An acidic surface with exposed aromatic rings poses a double problem: a binder must cover the nonpolar patches while supplying hydrogen bonds to carboxylates that give up their water. The target, the bacterial Clp protease adaptor ClpS, presents such a site across its helices and an adjoining loop.

Target sequence: MPEAPDVQKIERPTESPSRETEESLDEPWHVILYNDEIHTFDEVIGQLIKATGCSRGRAEDLAWTVHTKGKAEVFSGTFEECLRVEGVLAEIGLVTEIRG

Starting nanobody (VHH): EVQLVESGGGLVQPGGSLRLSCAASGFTFGDHVMSWVRQAPGKGLEWVATISYSSKHIYYVDSVKGRFTISRDNAKKSLYLQMNSLRAEDTAVYYCARDISIGAILTGHPYEAHRGQGTLVTVSS

Predicted complex (target, then binder):
């Protein structure tokens, strides 16, 4: 099966740095959520659903990962999508990072 | 109005068992993470255990692992703490709490103050 072309057709240009055109063409960006001392589980779960549209069960799993591991990847997608997700999480002061 | 009413505390010898109950009203119980926290005489509030809405995620402070079991019955709007192999250091007022700060395991200090009046557990040698 031929590999995917190195051209990316998504609505915004990729920032993927791949030289191997096929495997890296649509490599997603990631939003990382960090633990804090002031937000409750219900607040974090609610905001994760609002920001990402994920199920309550996934939001719960992510919040528990943040609780136990100090951080979690909560979303992946285009850079524009990640900026939007990060903006919604920031509405209540959650600490996030976007990674390539 | 959020109400949480704890019961089941009492005086017990070391090695004994107690089962705490918490009756919840004034909110949709099944939509909230629930916790037990405790306060020993002259000490600050310590996180003990937390359970997610579906009971899928359950965590305990290290000092009670293997001895305490948190559970919930969403149909009865009730939270429970089965405490076995009790030790003198478990003596405290135990509170049922709605939710808990997400950093509580790292800090030991609960953020959210929606809790009941507490039930006293005394473990005396």
């Amino acid at each position: 099966m031929p590999e995917a072309p190195d051209v990316q057709k998504i609505e915004r240009p990729t920032e993927s740095p791949s030289r191997e055109t096929e495997e890296s063409l649509d490599e997603p960006w990631h939003v990382i959520l960090y633990n804090d001392e002031i937000h409750t589980f219900d607040e974090v779960i609610g905001q994760l659903i609002k920001a990402t549209g994920c199920s309550r069960g996934r939001a719960e799993d992510l919040a528990w990962t943040v609780h136990t591991k100090g951080k979690a990847e909560v979303f992946s997608g285009t850079f524009e999508e990640c900026l939007r997700v990060e903006g919604v999480l920031a509405e209540i002061g959650l600490v996030t990072e976007i990674r390539g | 109005e959020v109400q949480l009413v704890e019961s089941g505390g009492g005086l017990v010898q070391p090695g004994g068992s107690l089962r705490l109950s918490c009756a919840a009203s004034g909110f949709t119980f099944g939509d909230h993470v629930m916790s037990w926290v405790r306060q020993a005489p002259g000490k600050g509030l310590e996180w003990v255990a937390t359970i997610s809405y579906s009971s899928k995620h359950i965590y305990y402070v290290d000092s009670v692992k293997g001895r305490f079991t948190i559970s919930r019955d969403n149909a009865k709007k009730s939270l429970y703490l089965q405490m076995n192999s009790l030790r003198a250091e478990d003596t405290a007022v135990y509170y049922c709490a709605r939710d808990i700060s997400i950093g509580a395991i790292l800090t030991g200090h609960p953020y959210e103050a929606h809790r009941g009046q507490g039930t006293l557990v005394t473990v005396s040698s």

All structures and outcomes here are predictions, with no experimental measurements behind them. Numbering is sequential along each chain rather than by an antibody scheme. Each design edits the current lead, initially the starting nanobody.

## Design 1: S52F

Binder S52, in CDR2, touches and hydrogen-bonds to target E60. With S52F, predicted affinity roughly holds, and the current lead is unchanged. The ring meets target F41, I45 and E60, but hydrogen bonds to E60, D42 and T40 disappear, perhaps cancelling the gain.

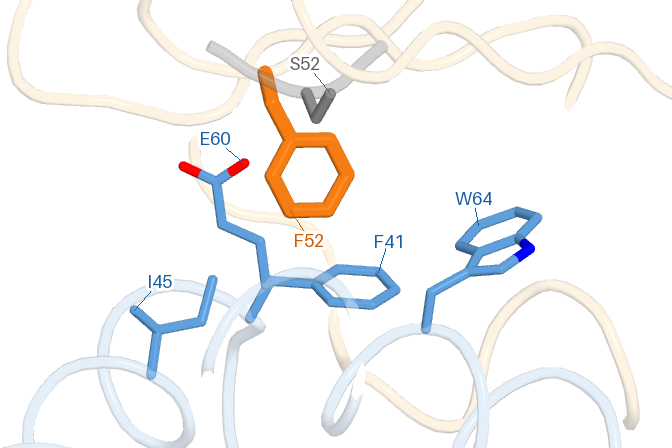
S52F with target F41, I45, E60 and W64; close-ups show the old side chain in gray, the new in orange and target residues in blue. Dashes in these pictures mark polar contacts in a single prediction; the description keeps to bonds found in a majority of the models.

## Design 2: I58W

Binder I58, in CDR2, has no steady contact with the target. With I58W, predicted binding suffers. No reliable pose emerges, and the original contacts do not explain the loss.

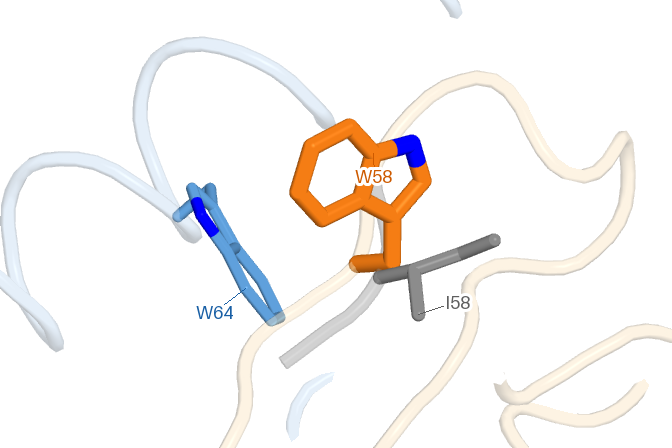
I58W with target W64.

## Design 3: I100L

Binder I100, in CDR3, rests against target F41, and their backbones share a hydrogen bond. If the binder acquires I100L, the complex is expected to be less stable. Its geometry is uncertain, but isoleucine's branching near the backbone may help shape this loop.

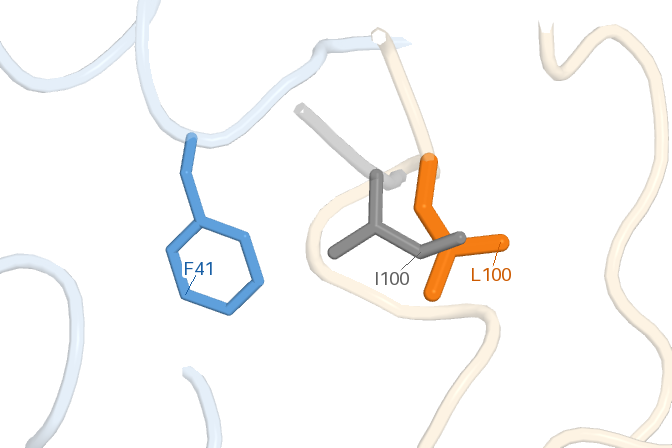
I100L with target F41.

## Design 4: I102H

Binder I102, in CDR3, contacts target D36, F41, V44, A63, V66 and H67, and its backbone hydrogen-bonds to H39 and H67. As a result of I102H, predicted affinity decreases. The binder cannot be placed confidently; a polar ring plausibly suits this largely nonpolar pocket poorly.

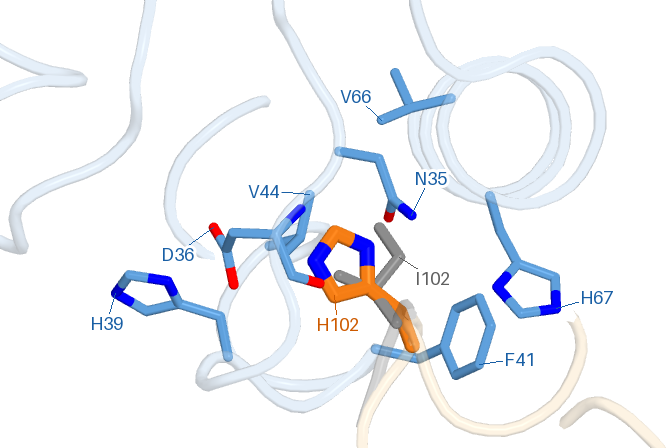
I102H with target D36, H39, F41, V44 and H67.

## Design 5: T50R

Binder T50, in CDR2, lies against target W64. With T50R, modelled binding suffers. The pose is unresolved, though a long, charged arginine may be hard to accommodate beside the indole.

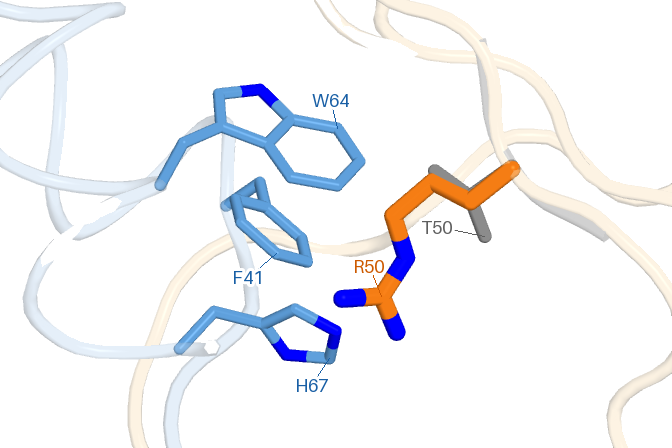
T50R laid onto the earlier design's pose, with target F41, W64 and H67.

## Design 6: I102Y

This edit replaces binder I102, seated among target F41, V44 and V66, with tyrosine. Assuming the binder acquires I102Y, the complex is predicted to be less stable. No dependable arrangement is found, and the rigid phenol may fit less well than a compact aliphatic group.

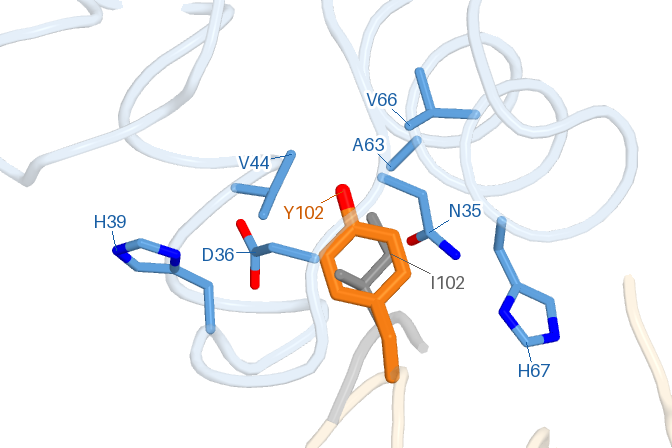
I102Y with target D36, V44, A63, V66 and H67.

## Design 7: Y53S

Binder Y53, in CDR2, contacts target I45, R56 and E60, hydrogen-bonding to R56 and, through its backbone, to E60. As a result of Y53S, predicted affinity increases greatly, and this design becomes the current lead.

Serine keeps the backbone bond and adds its own hydroxyl bond to E60. The backbone of binder D31 now reaches target R56, although binder I102 loses some packing. A small donor probably serves the carboxylate better and lets neighbouring loops settle.

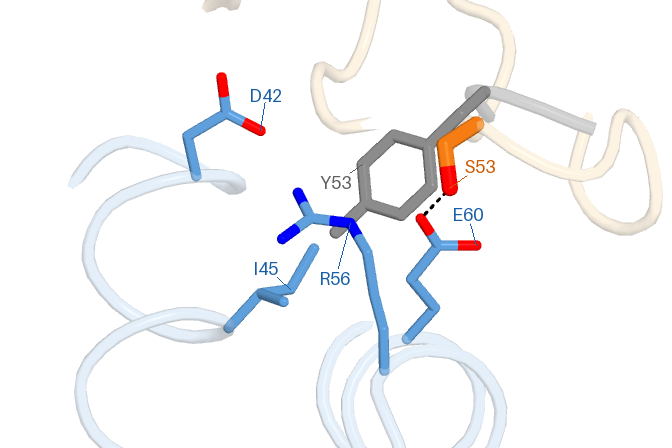
Y53S with target D42, I45, R56 and E60.

## Design 8: V33L

Binder V33, in CDR1, touches target F41 and W64, with a backbone hydrogen bond to D42. With V33L, predicted binding suffers severely. No trustworthy pose results; the space beside the two rings may be too tight for leucine.

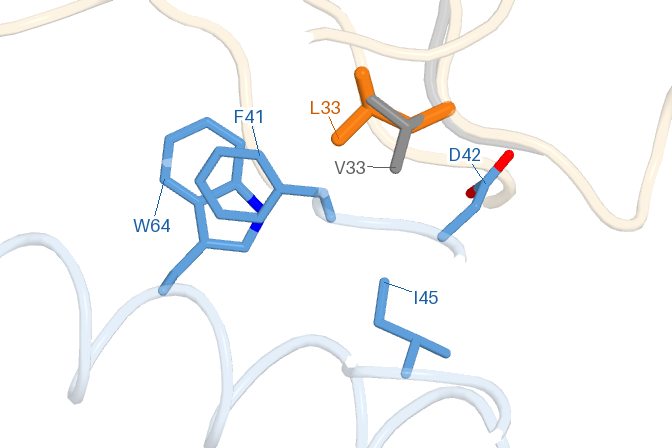
V33L with target F41, D42, I45 and W64.

## Design 9: S52F

Binder S52 now rests against target W64. If the binder acquires S52F here, the complex is expected to be more stable, and the edit is carried forward. The ring contacts target F41, I45, E60 and W64, and binder S53 gains a hydrogen bond to target R56, while binder D99 loses bonds to T40 and F41.

The same edit is neutral beside Y53. Tyrosine already covers I45 and E60, so its removal may be what makes a ring at position 52 useful.

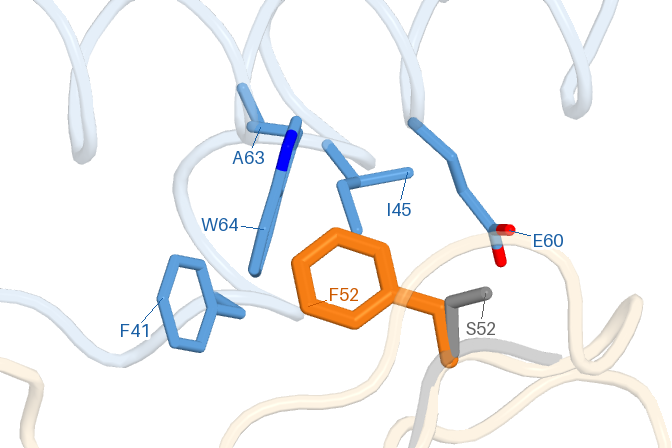
S52F with target F41, I45, E60, A63 and W64.

## Design 10: D31T

Binder D31, in CDR1, hydrogen-bonds through its backbone to target R56. As a result of D31T, computed affinity decreases. Threonine keeps that bond and touches R56, but binder S53 loses its bond to the arginine. Removing a negative charge near R56 may also contribute.

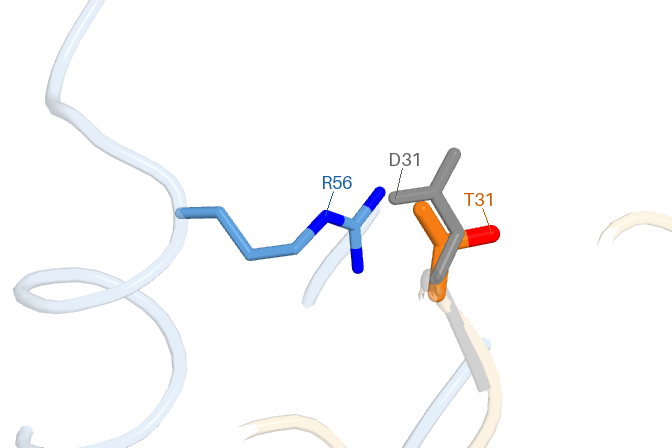
D31T with target R56.

## Design 11: I105V and Y111R

In CDR3, binder I105 touches target F41, while binder Y111 has no persistent target contact. With both edits, predicted binding improves, giving a new current lead. V105 meets target F41 and H67, and binder D99 regains its bonds to T40 and F41. R111 finds no steady partner but may complement the acidic surface from a distance. Neither edit can be credited alone.

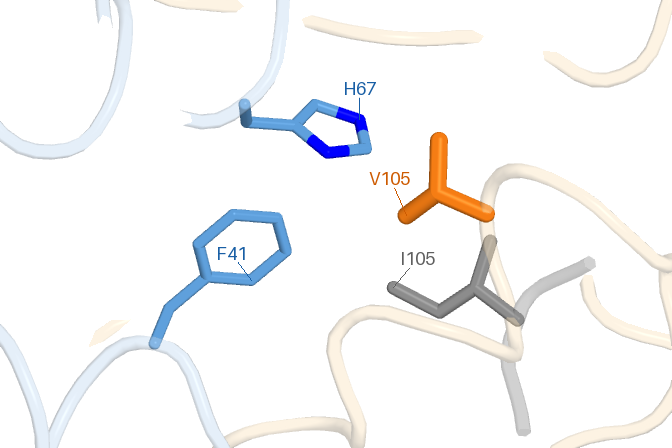
I105V with target F41 and H67.

## Design 12: H32L and F52K

Binder H32, in CDR1, hydrogen-bonds to target D42, and binder F52 covers F41, I45, E60 and W64. Should the binder acquire both edits, the complex is predicted to be far less stable. Its structure is uncertain. Losing the histidine's bond, burying a lysine among nonpolar groups, or both could be responsible.

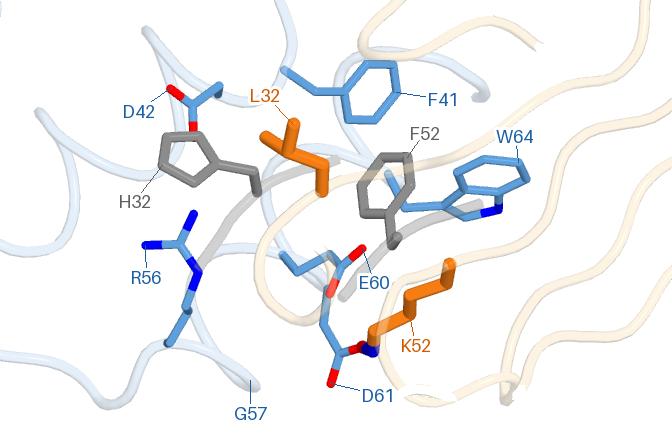
H32L and F52K with target F41, D42, E60 and W64.

## Design 13: I102L

Binder I102 now touches target H39, T40 and F41 and pairs with the H39 backbone. As a result of I102L, predicted affinity decreases. Leucine keeps that pairing and reaches V44 and H67, but binder G103 and L106 release target E37. Even an isomer apparently disturbs the loop's fit.

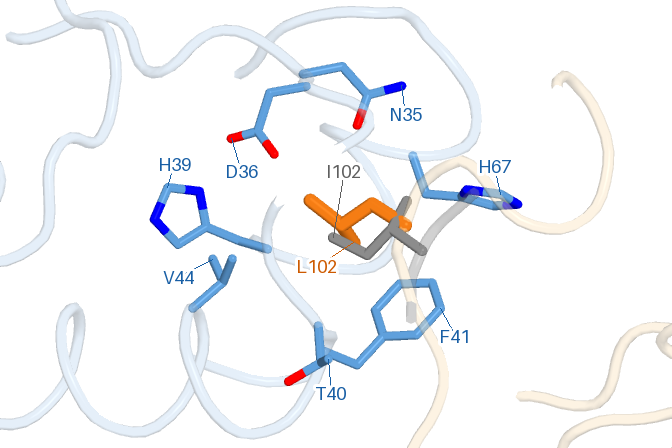
I102L with target H39, T40, F41, V44 and H67.

## Design 14: F52S

This edit removes the binder ring spanning target F41, I45, E60 and W64. With F52S, modelled binding suffers. Serine retains only W64, and CDR3 contacts rearrange, supporting the inference that the ring's coverage matters beside S53.

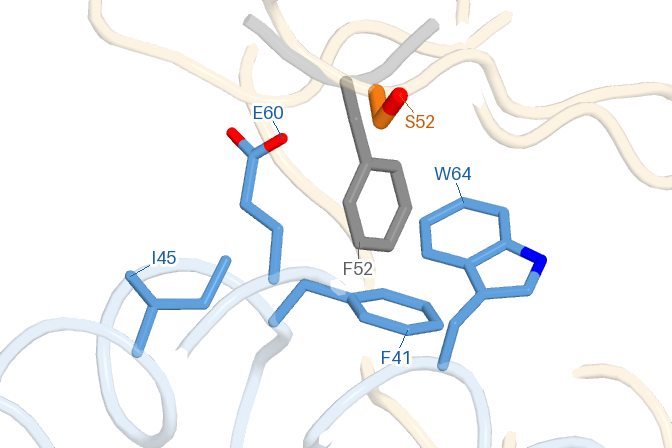
F52S with target F41, I45, E60 and W64.

## Design 15: G30Q

Binder G30, in CDR1, only grazes target R56. Assuming the binder acquires G30Q, the complex is expected to be much less stable. Glutamine makes no lasting contact, while binder D31 loses its bond to target R56 and binder K56 its salt bridge to target D61. Glycine may permit a backbone shape on which these contacts depend.

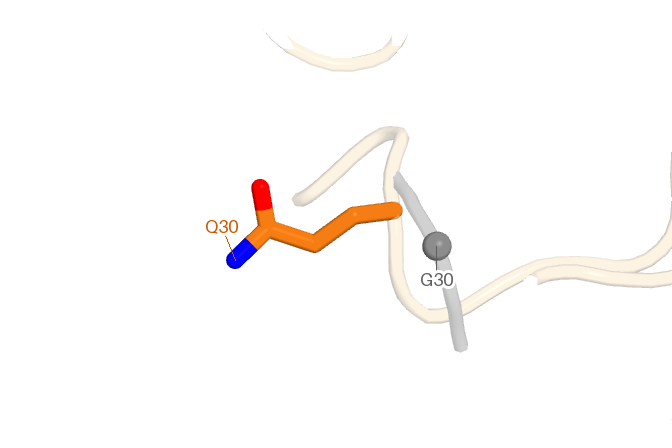
G30Q, with no target residue near enough to draw.

## Design 16: D99Y and S101H

In CDR3, binder D99 hydrogen-bonds to target T40 and the backbones of F41 and D42, while binder S101 brushes H39 and T40. As a result of both edits, predicted affinity decreases sharply. Y99 merely touches T40, and H101 contacts and hydrogen-bonds to target I38. Losing the aspartate's network is a plausible cause, although the two effects cannot be separated.

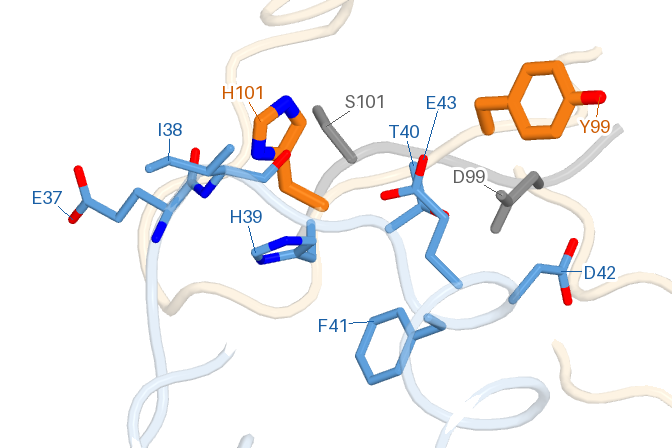
D99Y and S101H with target I38, H39, T40, F41 and D42.

## Design 17: I102W

Binder I102 sits against target H39, T40 and F41. With I102W, predicted binding suffers badly. The indole reaches further, to target L33, Y34, N35, D36, V44 and V66, yet binder G103 and L106 lose E37, as they do with leucine. Broader packing seems not to repay the disturbance to the loop.

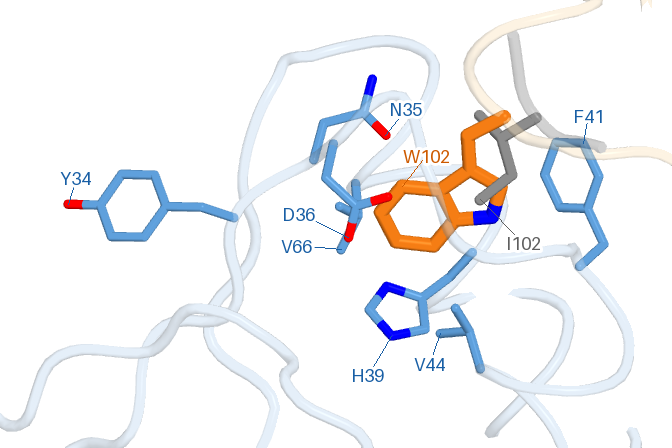
I102W with target Y34, N35, D36, H39, F41, V44 and V66.

## The final design and what the site favors

The best design is design 11, which carries S52F, Y53S, I105V and Y111R and is predicted to bind far better than the starting nanobody.

Final sequence: EVQLVESGGGLVQPGGSLRLSCAASGFTFGDHVMSWVRQAPGKGLEWVATIFSSSKHIYYVDSVKGRFTISRDNAKKSLYLQMNSLRAEDTAVYYCARDISIGAVLTGHPREAHRGQGTLVTVSS

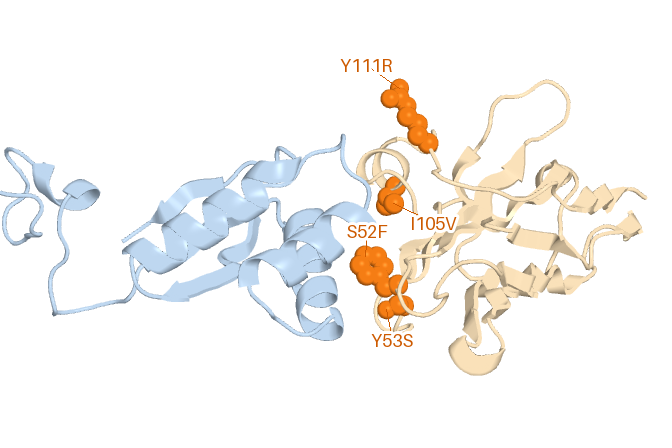
The final complex, with the target in pale blue, the binder in pale orange and side chains that differ from the start as orange spheres.

The predictions favor closely fitted nonpolar cover for target F41 and W64: an aromatic ring at binder position 52, valine at 33, and isoleucine at 100 and 102. The ring helps when paired with a small hydrogen-bonding residue at 53, which engages target R56 and E60. Binder V105 and R111 are favored as a pair.

Around this core, the favored binder keeps glycine at 30, aspartate at 31 near target R56, H32 against target D42, and K56 and H57 against target D61. It also keeps D99 bonded to the target backbone, despite the like charge of D42 nearby, and CDR3 in contact with target E37 and H39. The predictions disfavor added bulk at binder positions 30, 33 and 58, arginine at 50, leucine at 100 or 102, and rings at 102, even one that touches more of the target.